# Mutations in a minibinder against a Myxococcales CBM6 domain-containing protein

The target is a CBM6 domain-containing protein from a Myxococcales bacterium.

Target sequence: MATKANFEVIWFYQHLGDNEGDLPTNAQWEGDATSERVFHIEGRPTGTGYITLQVYDVEQNDHQIKINGRFLPGYDIRPSGTKTWATWTDVIEHDVLRQGRNTIQIVRNRSDHDNFIIDNVIVHWKEQG

Starting binder sequence: DRREFRRAILGLVAIAKERGDPGDIRAVIKYLRRLRRGKDEENRFFILALILSLEWMLRFSDQ

In silico complex, binder last:
């Protein structure tokens, strides 16, 4: 059975933080967490996948990625620097993605006053079927 | 407008991804590389990420 490498773009362009006024931006203010987005995987996911995240003005650690209702262990969104863009890549362990409906949401570390933009997020996987 | 520009690019990428033809995907990559050169930092990162995802699809799919 042939393996297909696939991906899905989840373009958030959303502003997370504790104070909307602390970062002037046209991104949609969402506060503590992005909207929850749905994506579909047609075949059966195999092996590990990975996620890329484009972020702006991330100054603190420990903002988290939630896939299918579970926080990815050991993964957080690393600082990009003040008023600076960065693209981060991290591994999605096997057993995280599932065939059919998947959800993704970014959740800020609420113990900090960080205000940032989560922009383009791309989930990558391999699938059979 | 930024939103219109990005939606147009995402639409192009989505069509190429859905069709799955390697020639179409390579053509989109070439176009995105050319388009990227004239853009601000924010759009350059956006476009680069899409290029890398399309290359992932080409490199790691079986025959």
């Amino acid at each position: 059975m042939a393996t297909k490498a696939n991906f899905e773009v989840i373009w958030f362009y959303q502003h997370l933080g504790d104070n909307e006024g602390d970062l002037p931006t046209n991104a949609q203010w969402e506060g503590d967490a992005t909207s929850e987005r749905v994506f579909h995987i047609e075949g059966r996911p195999t092996g590990t996948g990975y996620i890329t995240l484009q972020v702006y003005d991330v100054e603190q650690n420990d903002h988290q990625i939630k896939i299918n209702g579970r926080f990815l262990p050991g993964y957080d969104i690393r600082p990009s620097g003040t008023k600076t863009w960065a693209t981060w890549t991290d591994v999605i362990e096997h057993d995280v993605l599932r065939q059919g409906r998947n959800t993704i949401q970014i959740v800020r570390n609420r113990s900090d006053h960080d205000n940032f933009i989560i922009d383009n997020v791309i989930v990558h996987w391999k699938e059979q079927g | 407008d930024r939103r219109e520009f990005r939606r147009a690019i995402l639409g192009l990428v989505a069509i190429a991804k859905e069709r799955g033809d390697p020639g179409d995907i390579r053509a989109v990559i070439k176009y995105l590389r050319r388009l990227r050169r004239g853009k601000d930092e924010e759009n350059r990162f956006f476009i680069l990420a899409l290029i890398l995802s399309l290359e992932w699809m080409l490199r790691f799919s079986d025959q």

All structures and effects on binding are predictions, presumably reasonable ones, and none is a measurement.

## A27->E + S61->T

Binder A27 has no steady target contact, while S61, in the binder's C-terminal tail, hydrogen-bonds to the backbone of target A5. This variant is a better predicted binder and becomes the running best. T61 keeps the bond and also packs against target K4, plausibly through its extra methyl group. E27 stays clear of the target, though an indirect contribution is possible.

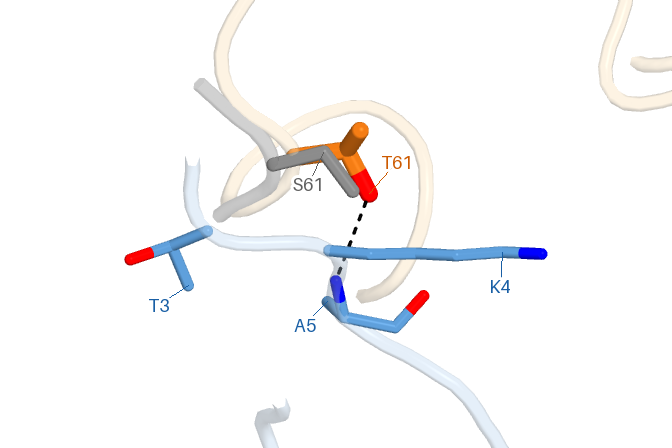
S61->T beside target T3, K4 and A5, with the old side chain gray, the new one orange and target residues blue. Throughout, dashed lines are the polar contacts of just the one model drawn; some don't hold up in repeat predictions, and the text doesn't count them.

## L50->I + W56->F

In the binder's third helix, L50 rests on target V9, and W56 spans target A5, N6, Y50 and H124 to K126. The modelled interface deteriorates. I50 only grazes V9 and I122, and F56 gives up N6 and K126, so looser packing at either site could be responsible.

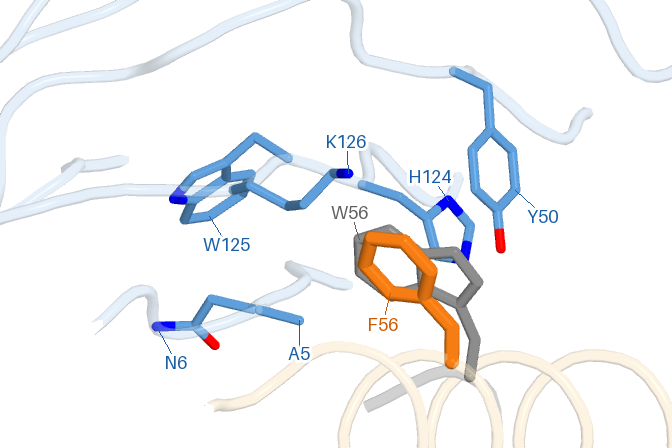
W56->F with target A5, N6, Y50 and H124 to K126.

## E42->Q + L54->F

Binder E42 lies against target W85, with a backbone hydrogen bond to Q54, and binder L54 touches target F7. The variant ranks about level with the running best and is not kept. Q42 adds a hydrogen bond to target D119 and F54 still meets F7, without a net predicted gain.

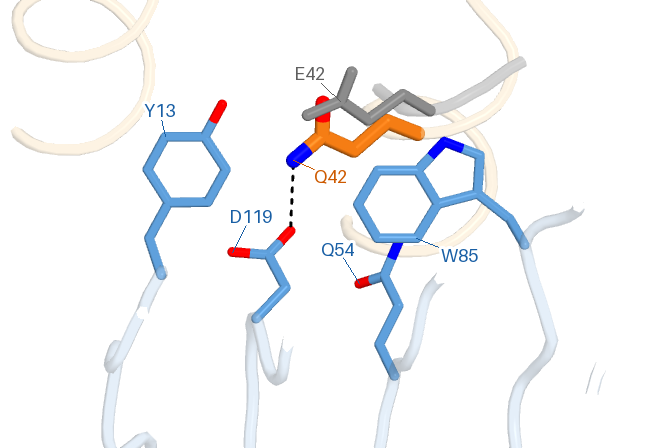
E42->Q near target Q54, W85 and D119.

## K17->M + E42->D + F46->Y + M57->I

Binder K17 forms a salt bridge with target E8 and a hydrogen bond to the F7 backbone. Binder E42 and F46 together cover target Q54, W85, W11 and N120, and M57 leans on F7. The variant ranks far lower, and no reliable complex emerges. Methionine cannot replace lysine's polar bonds, but any of the four mutations may contribute.

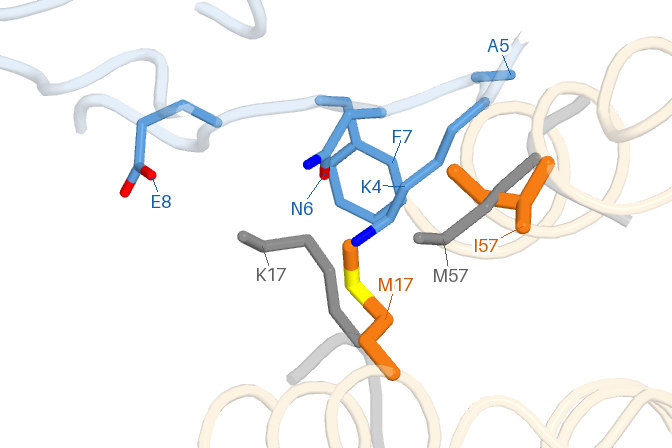
M57->I and K17->M along target K4 to E8.

## R7->K + E41->D + S53->D + L54->A

Binder R7 and E41 brush target W11 and W85, respectively. Binder S53 and L54 both contact target F7, and S53 hydrogen-bonds to H124. Predicted binding is far poorer, with the binder's placement uncertain. A charge beside F7 and the loss of leucine's bulk are plausible causes, neither tested alone.

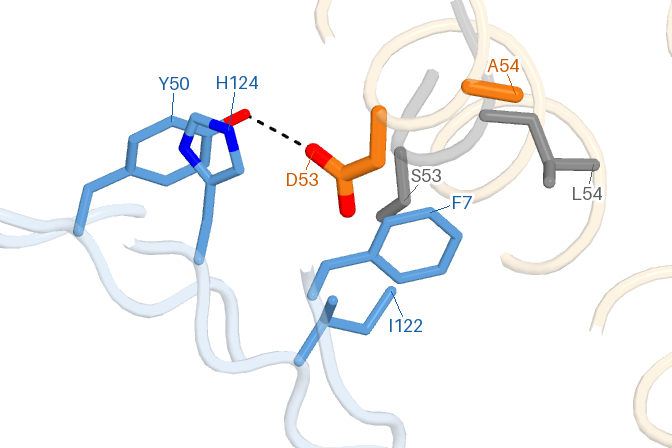
S53->D and L54->A near target F7, I122 and H124.

## W56->F + F60->N

Binder W56 fills its broad site around target Y50 and H124, while F60 touches target K126. The ranking is essentially unchanged, and the running best stands. F56 retains every partner except N6, and N60 still reaches K126. This apparent tolerance of F56 casts suspicion on L50->I in the earlier pairing.

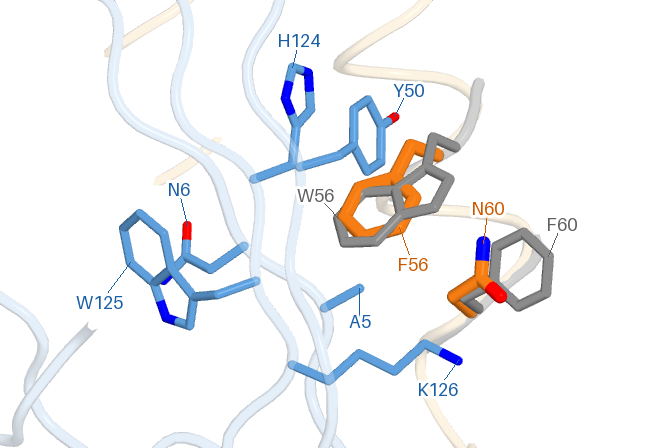
W56->F and F60->N with target A5, Y50, H124 and K126.

## L10->I + F46->H

Binder L10, in the first helix, covers target V9 and W11; binder F46 packs against W11 and N120. Predicted binding holds steady, so neither mutation is retained. I10 preserves both contacts. H46 loses W11 and a backbone bond to target Q54 but hydrogen-bonds to N120, perhaps an even exchange.

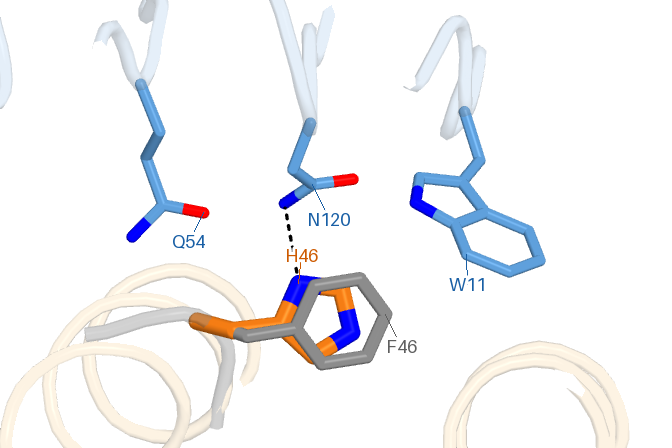
F46->H among target W11, Q54 and N120.

## R2->W + L10->W + T61->L + D62->S

Binder R2 hydrogen-bonds to target Y13, L10 sits on target V9 and W11, and the tail residues T61 and D62 hold target A2 to A5. The modelled interface deteriorates sharply. W2 only packs against Y13, and W10 spreads onto F7 and E8, while L61 and S62 lose steady contact. Release of the tail or crowding by W10 could explain the decline.

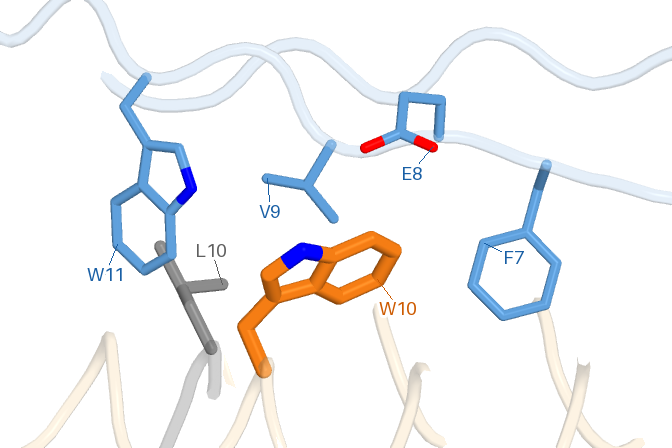
L10->W over target F7, E8, V9 and W11.

## L10->V + T61->L

Binder L10 bridges target V9 and W11, and T61 engages target K4 and A5. This pair is expected to hurt binding greatly. The shorter V10 misses W11, L61 disengages, and binder D62 loses its backbone-to-backbone bond with target T3. Both leucine variants at position 61 fare badly, suggesting a need for a small hydroxyl side chain, although both also alter L10.

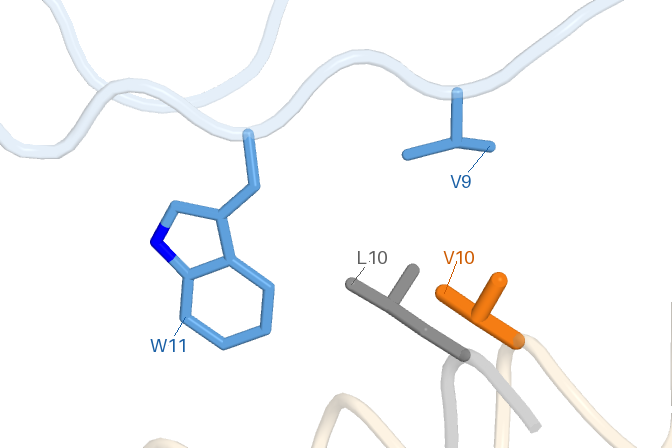
L10->V beside target V9 and W11.

## R7->V + M57->L

Binder R7 skims target W11, and M57 rests against target F7. The variant is a poorer predicted binder. Both replacements keep those contacts, although binder R3 loses a hydrogen bond to the target N26 backbone. The contacts offer no clear explanation.

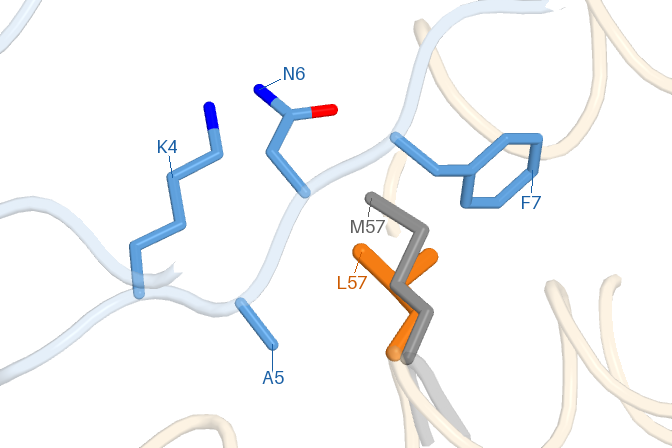
M57->L alongside target K4 to F7.

## R3->F + F45->I

Binder R3 lies across target W11 and Y13 and bonds to the N26 backbone, while binder F45 contacts target Q54 and W85. The modelled interface improves, and both mutations enter the running best. F3 forgoes the N26 bond but sets a ring against two aromatic residues, a likely advantage. I45 keeps its predecessor's partners and may share the credit.

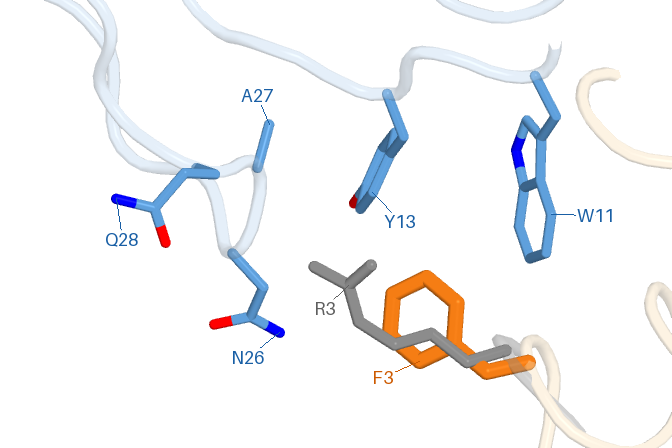
R3->F with target W11, Y13 and N26.

## F3->A + S53->A

Binder F3 covers target W11 and Y13, and S53 touches target F7 and hydrogen-bonds to H124. The variant ranks lower. The binder's new A3 scarcely reaches W11, and A53 packs against F7 and I122 but has no hydroxyl for H124. Either loss could account for the result.

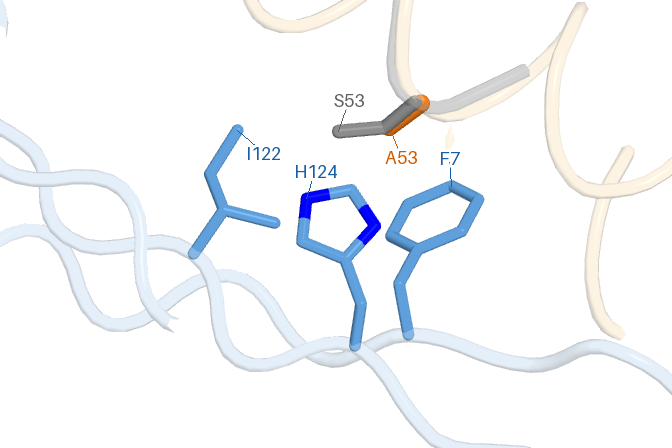
S53->A near target F7, I122 and H124.

## R2->M + E18->K + A49->N + F60->N

Binder R2 bonds to target Y13, E18 has no steady partner, A49 grazes target I122, and F60 meets target K126. The variant ranks higher and becomes the running best. N49 and N60 hydrogen-bond to target T87 and K126, respectively, and binder K17 gains a bond to target N6. M2 retains only packing on Y13, and K18 stays off the interface. The added polar bonds probably help, although F60->N brought no gain when paired with W56->F.

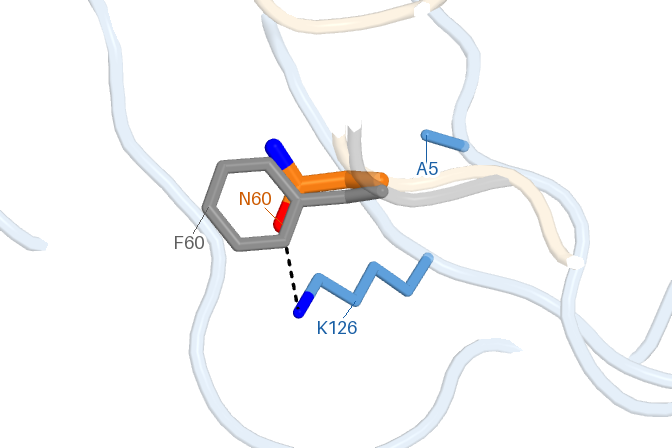
F60->N with target A5 and K126.

## L54->F + D62->E

Binder L54 contacts target F7, while D62 packs against target A2 and T3 and bonds to the T3 backbone. The modelled interface is comparable, and the running best remains. F54 again meets F7. E62 loses A2 but keeps the T3 bonds, which may matter more than side-chain length.

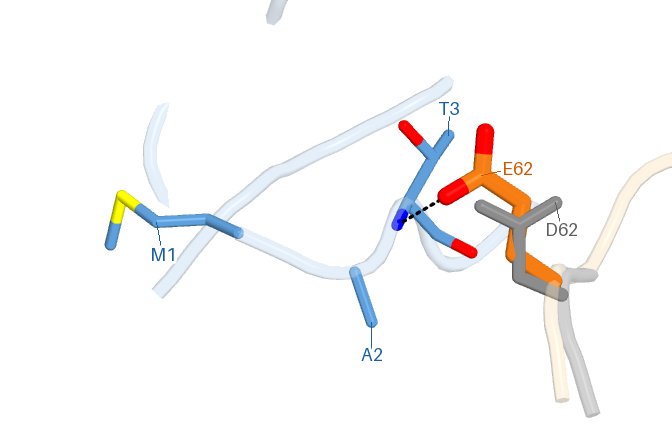
D62->E beside target M1, A2 and T3.

## E42->Q + I45->K + L54->F + W56->F

Binder E42 and I45 flank target Q54 and W85, with E42 near the like-charged D119. Binder L54 touches target F7, and W56 occupies the site around target H124. The set is expected neither to help nor to hurt, and is not adopted. Q42 bonds to D119, K45 trades Q54 for target A86, and both phenylalanines keep most or all earlier contacts. Gains may offset losses, including binder F46's contact with target W11.

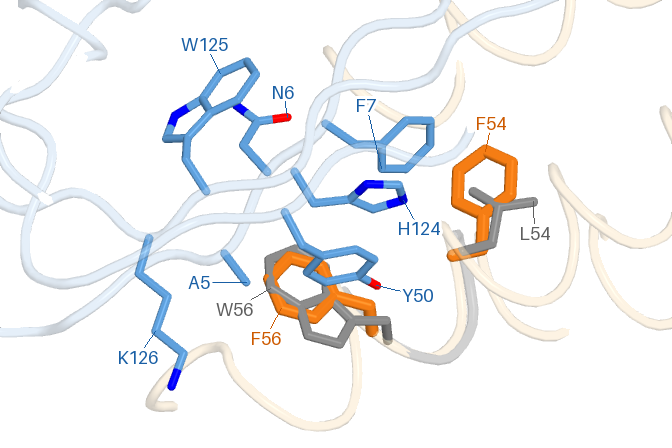
W56->F and L54->F with target F7, Y50, H124 and K126.

## F3->W + F46->R

Binder F3 and F46 both pack against target W11, also reaching Y13 and N120, respectively. The result is a poorer predicted binder. W3 makes no steady contact. R46 forms a salt bridge with target D119, but binder R6 loses its own bridge to that residue. The design thus appears to uncover W11 without gaining a charge pair.

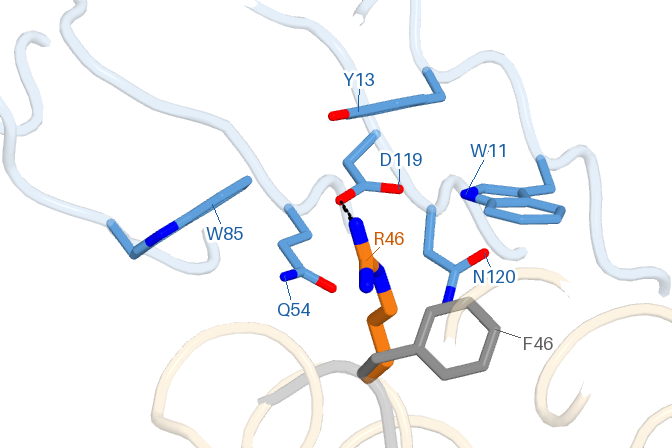
F46->R near target W11, Q54, D119 and N120.

## The final design and the target's preferences

The best design carries R2->M + R3->F + E18->K + A27->E + F45->I + A49->N + F60->N + S61->T. It ranks far higher than the starting binder, and its interface is predicted with confidence.

Final binder sequence: DMFEFRRAILGLVAIAKKRGDPGDIREVIKYLRRLRRGKDEENRIFILNLILSLEWMLRNTDQ

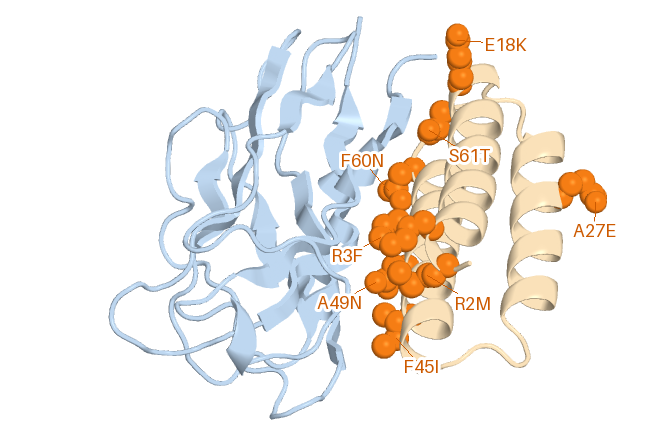
The final complex, with the target pale blue, the binder pale orange and side chains that differ from the start as orange spheres.

The predictions favor nonpolar cover for the target's exposed strand residues F7, V9, W11 and Y13. The binder supplies this with phenylalanine at 3, leucine or isoleucine at 10, and V13, F46, L54 and M57. An aromatic ring at binder position 56 suits the site around target Y50 and H124, while phenylalanine at 54 and histidine at 46 appear tolerated.

Around this core, the favored design pairs binder R6 with target D119, K17 with E8, S53 with H124, and asparagines 49 and 60 with T87 and K126. In the tail, threonine at 61 and an acidic residue at 62 hold the backbone of the target's N-terminal segment.

Because every variant combines mutations, the cautions are inferences. The predictions disfavor leucine at binder position 61, valine or tryptophan at 10, alanine or tryptophan at 3, and arginine at 46. Variants that remove K17 or S53, or change L50 or M57, also rank lower, so these residues are best preserved.